# Shaping an antibody interface with a DUF4160 protein

The target is a DUF4160 domain-containing protein from Gammaproteobacteria.

Target sequence: MISTFRDYELQDKNHCHAHIEVNPTGLLDVDIIEKNEHHQTELCDISFEKLDGKTRIKGKEAQHQWQMDLDDRDATELHHLISEANEEYEILMRDL

Starting antibody Fv: VH: QITLKESGPTLVKPTQTLTLTCTVSGFDLSDDAVHWIRQPPGKALEWLGVIWDSGSTQYNAAFMSRLTITKDNSKNQVVLTMNNMDPVDTATYYCAREDSRIITFDYWGQGTLVTVSS VL: DIQMTQSPSSLSASVGDRVTITCKASQDIYTGLAWYQQKPGKAPKLLIYDAKIRLTGVPDRFSGSGYGTDFTFTISSLQPEDIATYFCQQSLSDPPTFGQGTKLEIK

Backbone model:
């Protein structure tokens, strides 16, 4: 299982950029370059909310919450990557 | 056990206001979105609107002048209000949960048929 | 709004047959498509999301494929309990929109 990396332009006022790692061991790493912010959140704690013309990605942990806005296309790709990571894990566990 | 159940009147006269309540169980309204979707008899499903976990709302542009969606997280209730009902609004009305991780409607209420006639 | 066009609108097949239903989007929706089963008088039941991913508990005979604008839903070996209406839904952008449905009957 191999991590997948993407670079996205955020749909915020400053058009910041996020470096994304989807780790198939169950983690999402987000590095927002212009803000020098880094978030690491379990894939199961990631949620999506559609807004007018964009999608909000939210990391929901008990004591750490963060969000970023992507266009709907990039959000759909990220969702697909997370779903593929989860499916690979389930396929491996089913074959054992 | 995740459940949703629609309740409200089944017969409404033209021009009246419809109020439907979706009562949820097995999840928190602070965590997941609830949508209202209707199905006219023999026709395709039509999305009406959503109330997000944050409390933000969005409505289908075709209906937005007549719709309001509200919720009370502590009562596990989402309320649809639709003004100025017309016979063409006759449909089965559903509430459905969107799982924020799969971004589709994974649990639906059983639906309630609302008939609009004189 | 993104229009979803399904074909065929109705279909008769025998138990054991392979059944294929198609859904076409009016614009690119990437993998943002779901498939539902709806039995008479019942709410829709989600089968497949993200074009190809089966929801937990959905039998292996149900599958989905496609990317972009053209999507396919397949039942590999039709069972008597599969009599229902099937429809697609795009999940890319608001408003979510639905295909008109395909009514599946047993010969």
């Amino acid at each position: 299982m191999i991590s997948t990396f993407r670079d996205y332009e955020l749909q915020d006022k400053n058009h910041c950029h996020a470096h994304i790692e989807v780790n198939p061991t169950g983690l999402l790493d987000v590095d927002i370059i212009e803000k020098n912010e880094h978030h690491q959140t379990e894939l199961c704690d990631i949620s999506f909310e559609k807004l007018d013309g964009k999608t909000r990605i939210k990391g929901k942990e008990a004591q750490h919450q963060w969000q970023m806005d992507l266009d709907d296309r990039d959000a759909t790709e990220l969702h697909h990557l997370i779903s593929e990571a989860n499916e690979e894990y389930e396929i491996l566990m089913r074959d054992l | 056990q995740i459940t949703l159940k629609e309740s409200g009147p089944t017969l409404v006269k033209p021009t009246q206001t419809l109020t439907l309540t979706c009562t949820v169980s097995g999840f928190d309204l602070s965590d997941d979105a609830v949508h209202w979707i209707r199905q006219p008899p023999g026709k395709a499903l039509e999305w009406l609107g959503v109330i997000w976990d944050s409390g933000s709302t969005q409505y289908n542009a075709a209906f937005m002048s007549r719709l309001t969606i509200t919720k009370d997280n502590s009562k596990n209730q989402v309320v649809l209000t639709m003004n100025n009902m017309d016979p063409v609004d006759t449909a089965t009305y559903y509430c459905a949960r969107e799982d924020s991780r799969i971004i589709t409607f994974d649990y639906w209420g059983q639906g309630t048929l609302v008939t609009v006639s004189s | 709004d993104i229009q979803m066009t399904q074909s065929p609108s109705s279909l008769s097949a025998s138990v054991g047959d392979r059944v294929t239903i198609t859904c076409k989007a009016s614009q690119d929706i990437y993998t943002g498509l779901a498939w539902y089963q709806q039995k008479p008088g019942k709410a829709p039941k989600l089968l497949i999301y993200d074009a190809k991913i089966r929801l937990t508990g959905v039998p292996d005979r149900f599958s989905g494929s496609g990317y972009g604008t053209d999507f396919t839903f397949t039942i590999s070996s039709l069972q008597p309990e599969d009599i229902a209406t099937y429809f697609c839904q795009q999940s890319l952008s608001d408003p979510p929109t639905f295909g008109q449905g395909t009514k599946l009957e047993i010969k």

All structures and effects here are computed rather than measured, with each effect drawn from a comparison of predicted interfaces.

## The loops along the target's strand and helix

Round 1 combines S30T/S100Y in the antibody's heavy chain (HC) with S93D/D94T in its light chain (LC), each chain being numbered sequentially. HC S100, in CDR-H3, rests against target S47 and forms a backbone-to-backbone hydrogen bond with target F48, both in a strand. LC D94, in CDR-L3, lies against target K50. HC S30 only grazes target K60, as LC S93 does target K50 and D72.

Computed binding goes down relative to the template, meaning the best design so far, which is here the starting Fv. The variant cannot be placed reliably on the target. Tyrosine may be too bulky where the two backbones meet, but any of the changes could be responsible.

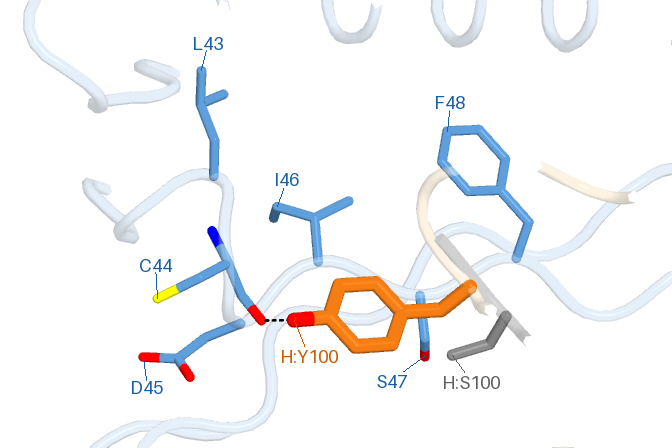
HC S100Y beside target I46, S47 and F48, with the old side chain in gray, the new one in orange and target residues in blue. Here and below, any dashes link polar atoms that lie close in one sampled model; the discussion ignores those that don't recur across predictions.

Round 2 makes HC S54Y and LC Y30S/D50H/I53N. HC S54, in CDR-H2, just reaches target E49. The LC positions face the target's helix: LC Y30 lies against target R73, LC D50 contacts and hydrogen bonds to target H80, and LC I53 rests on target S83.

The modelled interface deteriorates sharply, and no dependable binding geometry emerges. Disturbing several helix contacts together is a plausible cause, although the changes cannot be judged separately.

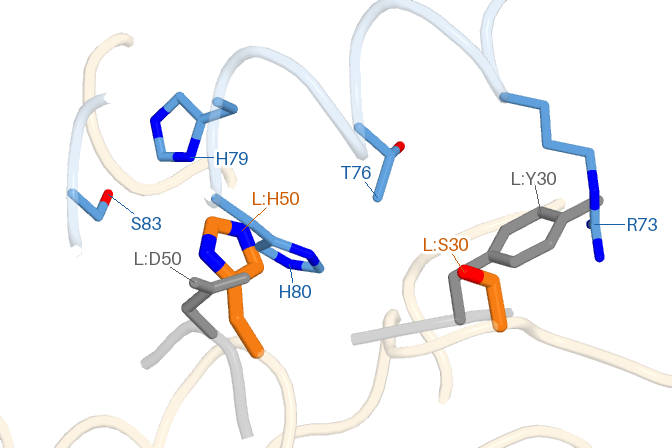
LC Y30S/D50H with target R73, T76, H79, H80 and S83.

Round 3 tests HC S54I alone, replacing the serine that brushes target E49. The change is predicted to destabilize the complex. The new contacts are uncertain, but a branched hydrocarbon may be a poor neighbour for a glutamate, whose charge is better served by water or a hydroxyl.

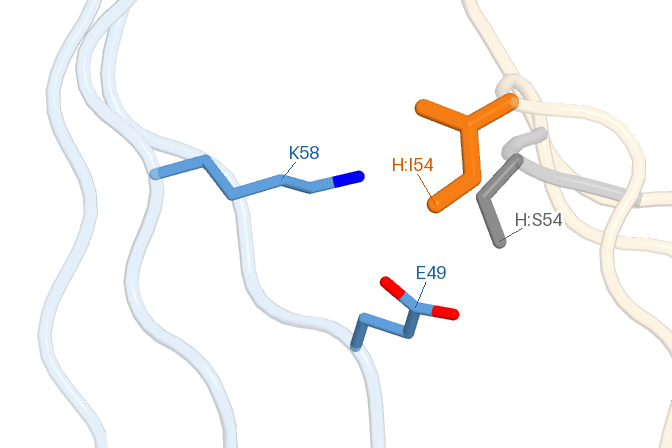
HC S54I near target E49 and K58.

Round 4 introduces HC D53K/S100L. HC D53, in CDR-H2, forms salt bridges with target K58 and K60 while sitting close to the like charge of target E49. HC S100 pairs with the backbone of target F48.

Computed binding goes down steeply, leaving no trustworthy model of the contacts. The new lysine might be repelled by the target's lysines, and leucine might crowd the backbone pairing.

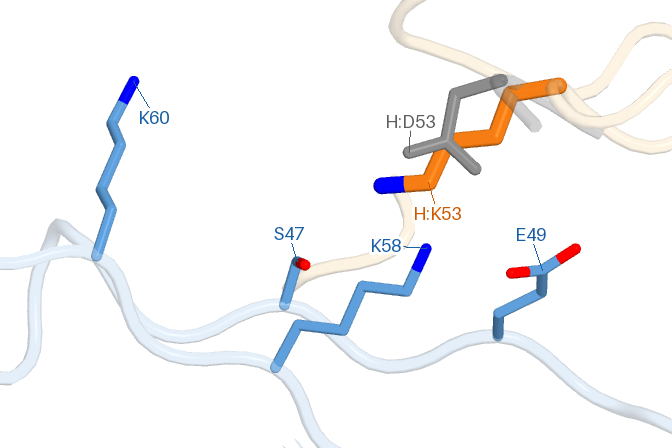
HC D53K among target S47, E49, K58 and K60.

## CDR-L1, CDR-H3 and their neighbours

Round 5 makes LC G32N in CDR-L1, where the glycine lies at the edge of contact with target T76. The modelled interface deteriorates. Without a reliable structure the reason is a guess: asparagine may be too large or too polar for the space beside the helix.

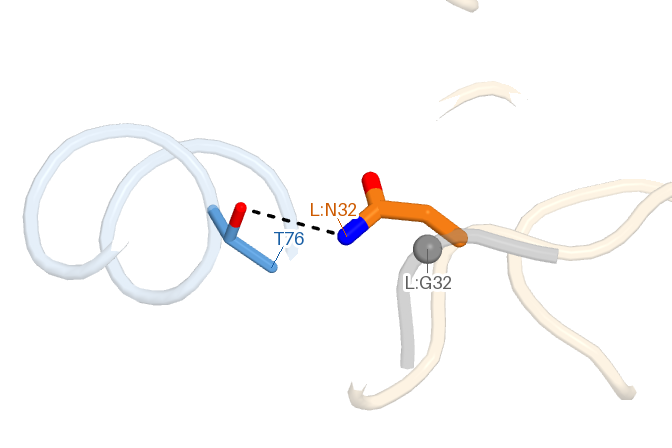
LC G32N opposite target T76.

Round 6 alters adjacent CDR-H3 residues with HC S100T/R101I. HC S100 lies along target S47 and F48, while HC R101 touches target C44 and uses its backbone to hydrogen bond with target H79.

The pair is predicted to destabilize the complex severely, and the antibody's position becomes uncertain. Threonine and isoleucine both branch close to the backbone, so they could distort a loop that links the target's strand to its helix.

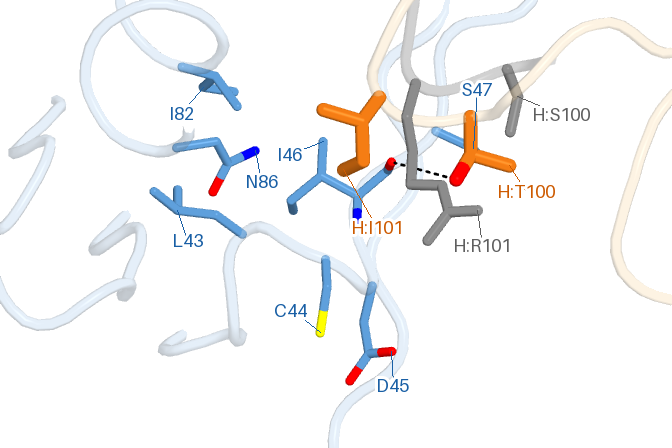
HC S100T/R101I with target C44, I46, S47, I82 and N86.

Round 7 returns to the glycine that skims target T76, this time with LC G32A. The modelled interface improves greatly, and this design becomes the template.

The alanine itself still makes only glancing contact with target T76, but its neighbour LC T31 now settles against target H80. The benefit therefore seems indirect. A methyl group restricts the backbone more than glycine does and may hold CDR-L1 in a useful shape, while being small enough to fit where asparagine apparently does not.

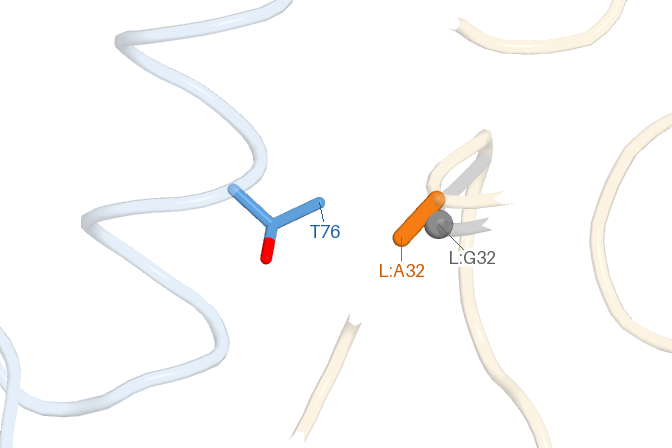
LC G32A opposite target T76.

Round 8 pairs HC S100H with LC D50G. HC S100 still lies along target S47 and F48. In this template LC D50, in CDR-L2, presses against target H79 and H80 and hydrogen bonds to the latter, although the like charge of target E84 is nearby.

Computed binding goes down sharply, with no clear arrangement of the partners. Glycine removes the side chain that engages the histidines, and a ring at HC 100 may crowd the strand. Either could account for the loss.

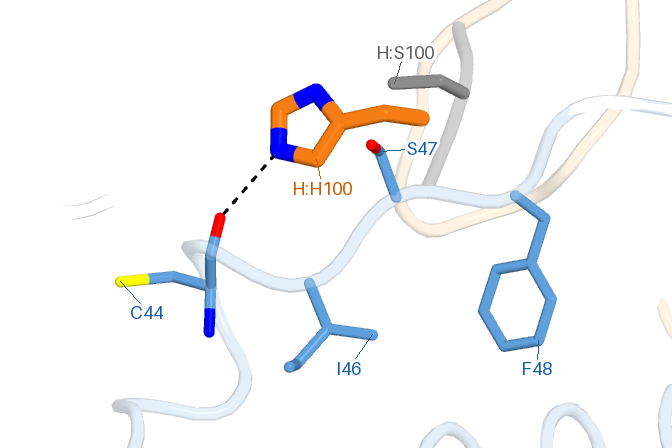
HC S100H beside target C44, I46, S47 and F48.

Round 9 makes LC D28F in CDR-L1. The aspartate holds target R73 through a salt bridge, close packing and a hydrogen bond from its backbone.

This change is predicted to destabilize the complex. Phenylalanine finds no lasting partner on the target, and LC T31 loses its contact with target H80. The charge pair probably helps anchor the loop to the helix.

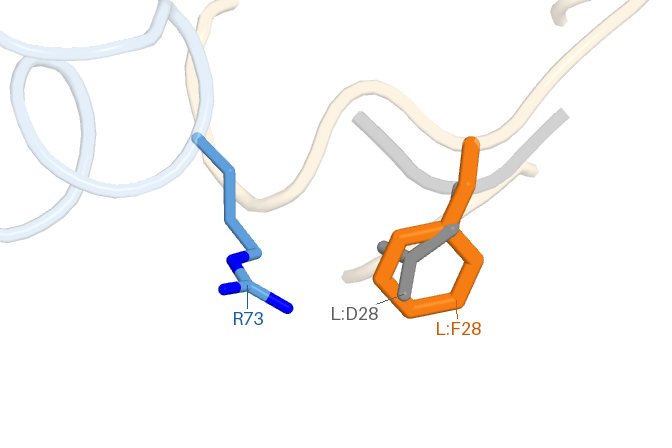
LC D28F next to target R73.

## The helix face around CDR-L2

Round 10 introduces LC Y30S/I53F. In the current template LC Y30 lies across target T76, E77 and H80, while LC I53 rests on target S83.

Computed binding goes up, and both changes join LC G32A in the template. LC F53 spreads over target H80, S83, E84 and E87, whereas the small LC S30 only brushes target R73 and T76. Nearby, LC K52 comes to rest on target H80 and the framework residue LC Y67 gains a hydrogen bond to target R73, while LC L92 loses its contact with target T76. The ring's broad coverage of the helix is a likely source of the gain, though removing the tyrosine may also let its neighbours settle.

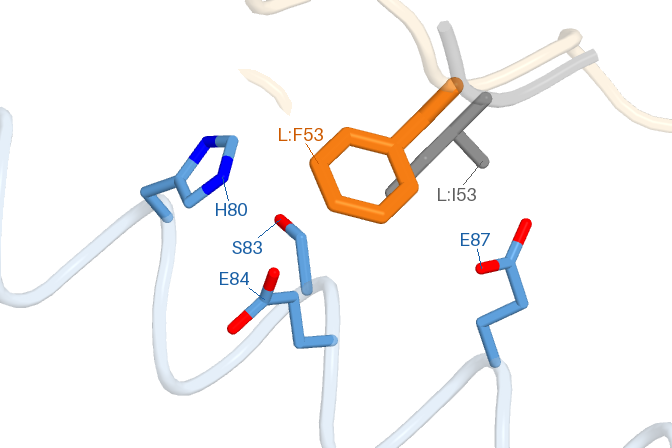
LC I53F with target H80, S83, E84 and E87.

Round 11 tests LC Y49E, at a framework position just before CDR-L2 where the tyrosine leans on target H79. The modelled interface deteriorates greatly, and no reliable complex is obtained. Glutamate presumably cannot replace the flat surface offered to the histidine, and it brings negative charge toward a helix that already carries target E84 and E87.

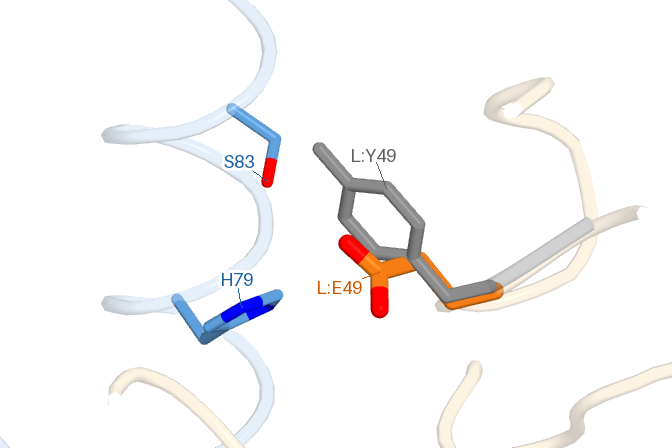
LC Y49E near target H79 and S83.

Round 12 makes LC F53M, replacing the ring that covers target H80, S83, E84 and E87. Computed binding goes down by a wide margin.

Methionine keeps only the contacts with target S83 and E87. Farther away, LC T31 leaves target H80, and HC S100 loses its backbone hydrogen bond with target F48. Because this change is made alone, it suggests that hydrophobic character is not enough at LC 53: a rigid, flat ring may help seat the whole antibody.

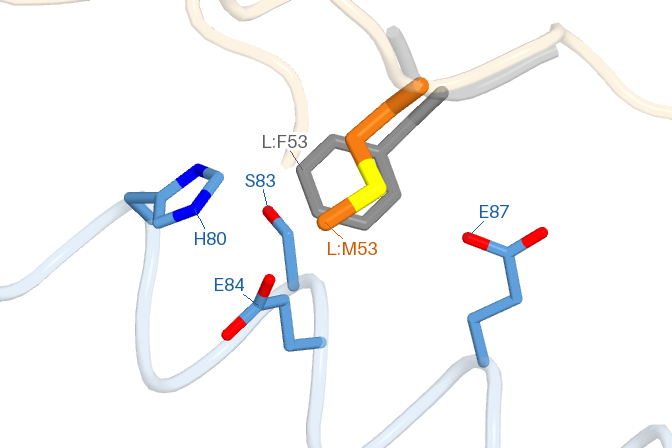
LC F53M against target H80, S83, E84 and E87.

## CDR-H2, CDR-H3 and CDR-L3 around the strand

Round 13 tries HC R101K. In this template the arginine's steady contact is a hydrogen bond from its backbone to target H79.

Computed binding is essentially unchanged, so the template stays. Lysine keeps that bond and touches target C44, and HC D53 regains a salt bridge with target K60. These additions bring no evident benefit, and the two long, positive side chains seem to serve about equally well.

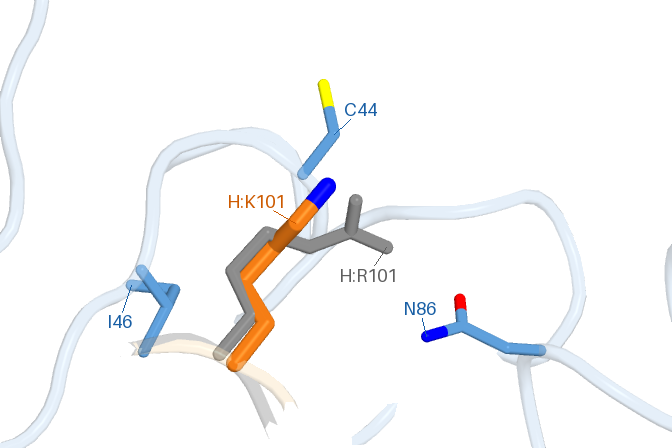
HC R101K with target C44, I46 and N86.

Round 14 combines HC W52R/D53A/I102L with LC F53I. HC W52 lies on target E49 and K50, and HC D53 forms a salt bridge with target K58 close to the negative target E49. The backbone of HC I102 hydrogen bonds to target H79, and LC F53 covers the helix from target H80 to E87.

Together the changes are predicted to destabilize the complex. HC R52 preserves the tryptophan's packing and adds a hydrogen bond to the backbone of target K50. However, HC A53 has no steady partner, HC L102 only grazes target H79, and LC I53 scarcely reaches target S83 and E87. HC Q58 also lets go of target K50 and L51, and LC K52 shifts its packing from target H80 to E84. Given round 12, loss of the ring is a reasonable suspect, though its share is not isolated.

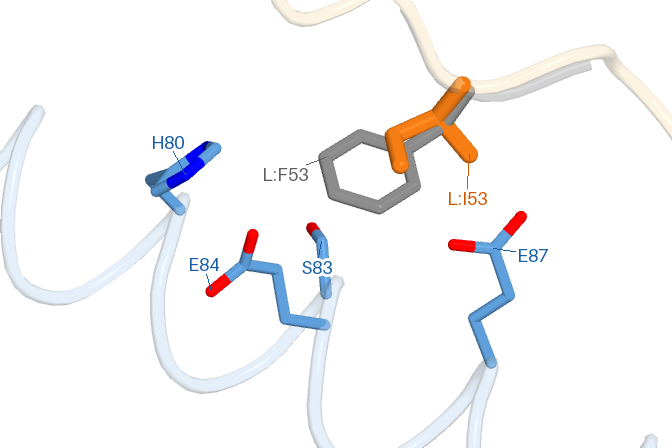
LC F53I with target H80, S83, E84 and E87.

Round 15 combines HC W52R/D53Q/R101K with LC S91D. As before, HC W52 rests on target E49 and K50, HC D53 sits near target E49 and pairs with target K58, and the HC R101 backbone bonds to target H79. LC S91, in CDR-L3, hydrogen bonds through its backbone to target K50.

The modelled interface improves, and all of these changes enter the template. HC R52 lies on target E49 and K50 and bonds to the latter's backbone, while HC Q53 lightly touches target E49. HC K101 keeps the bond to target H79 and adds one to the backbone of target C44, and LC D91 retains the serine's backbone bond. HC Q58 loses its bond to target K50, and HC S100 no longer rests on target S47.

Better charge matching is a plausible explanation. CDR-H2 gains a positive charge and sheds a negative one beside target E49, at the price of the salt bridge to target K58, while CDR-L3 gains a negative charge near target K50. No single change can take the credit, and HC R101K on its own makes no clear difference.

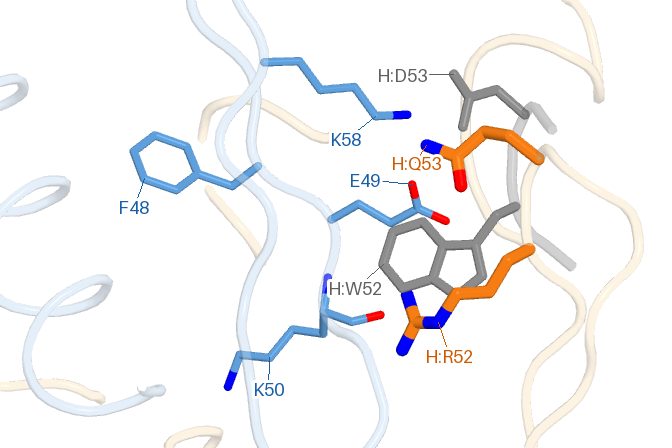
HC W52R/D53Q beside target F48, E49, K50 and K58.

## The rim of the interface

Round 16 makes HC S56E in CDR-H2 and LC S93K in CDR-L3. Neither serine is in steady contact with the target.

The modelled interface holds about level, and the template is kept. HC E56 just reaches target L51, and LC K93 finds no consistent partner. Both charges probably remain mostly in water.

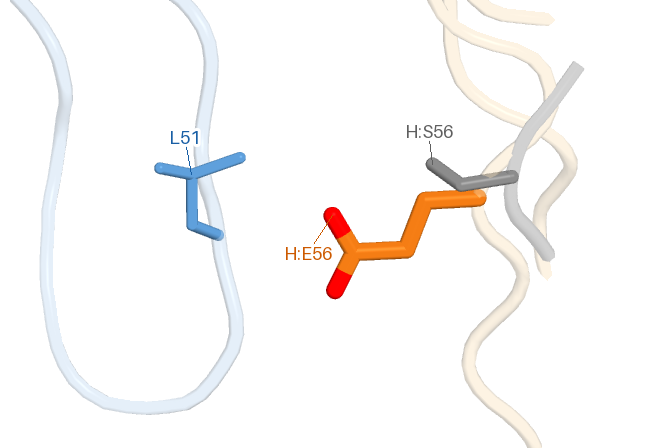
HC S56E near target L51.

Round 17 pairs LC S93K with HC S30T in CDR-H1, again replacing serines that have no lasting target contact.

Computed binding stays about the same, and neither change is carried forward. HC T30 makes no steady contact, while LC K93 brushes target D72 without forming a salt bridge. These positions appear too peripheral for such changes to matter much.

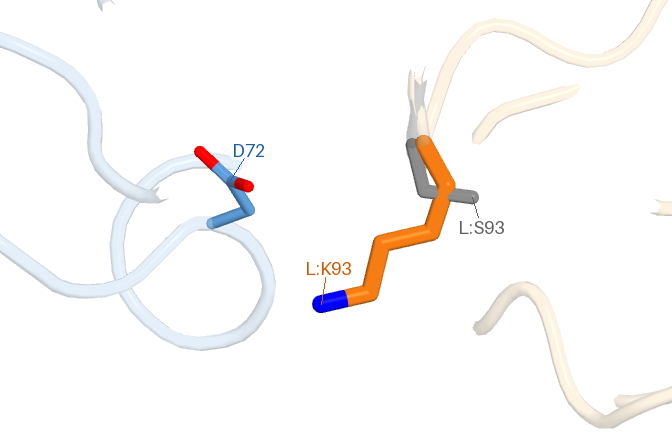
LC S93K near target D72.

## The whole interface

The best design is the template from round 15, carrying HC W52R/D53Q/R101K and LC Y30S/G32A/I53F/S91D. Its computed binding is far above that of the starting Fv, and its interface is predicted with confidence.

Final sequence: VH: QITLKESGPTLVKPTQTLTLTCTVSGFDLSDDAVHWIRQPPGKALEWLGVIRQSGSTQYNAAFMSRLTITKDNSKNQVVLTMNNMDPVDTATYYCAREDSKIITFDYWGQGTLVTVSS VL: DIQMTQSPSSLSASVGDRVTITCKASQDISTALAWYQQKPGKAPKLLIYDAKFRLTGVPDRFSGSGYGTDFTFTISSLQPEDIATYFCQQDLSDPPTFGQGTKLEIK

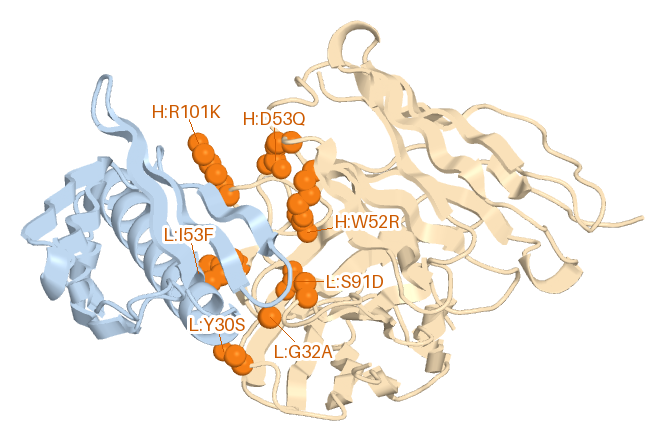
The whole final complex, with the target in pale blue, the antibody in pale orange and side chains that differ from the start as orange spheres.

Along the target's helix, the predictions favor aromatic surfaces supported by polar anchors. Phenylalanine at LC 53 covers target H80, S83, E84 and E87, and tyrosine at LC 49 meets target H79. Aspartate at LC 28 pairs with target R73, and a small alanine at LC 32 appears to help LC T31 reach target H80. Single changes support each of these choices. LC D50 against the target's histidines, LC K52 against target E84 and LC Y67 against target R73 complete this face, though none is tested alone.

Along the strand, the predictions favor backbone hydrogen bonds and matched charges. A small serine at HC 100 pairs with target F48, a long lysine or arginine at HC 101 sits between target C44 and H79, and hydrophobic HC I103 lies against target F48, K50 and H79. Around target E49 and K50, positive HC R52, neutral HC Q53 and negative LC D91 are favored as a group, together with HC K101.

The predictions argue against trading the LC 49 or LC 53 rings for flexible side chains, removing the LC 28 charge, or placing asparagine at LC 32 or a bulky hydrophobic residue at HC 54. Every design with a larger residue at HC 100 also loses computed binding, although always alongside other changes, so serine is the cautious choice there.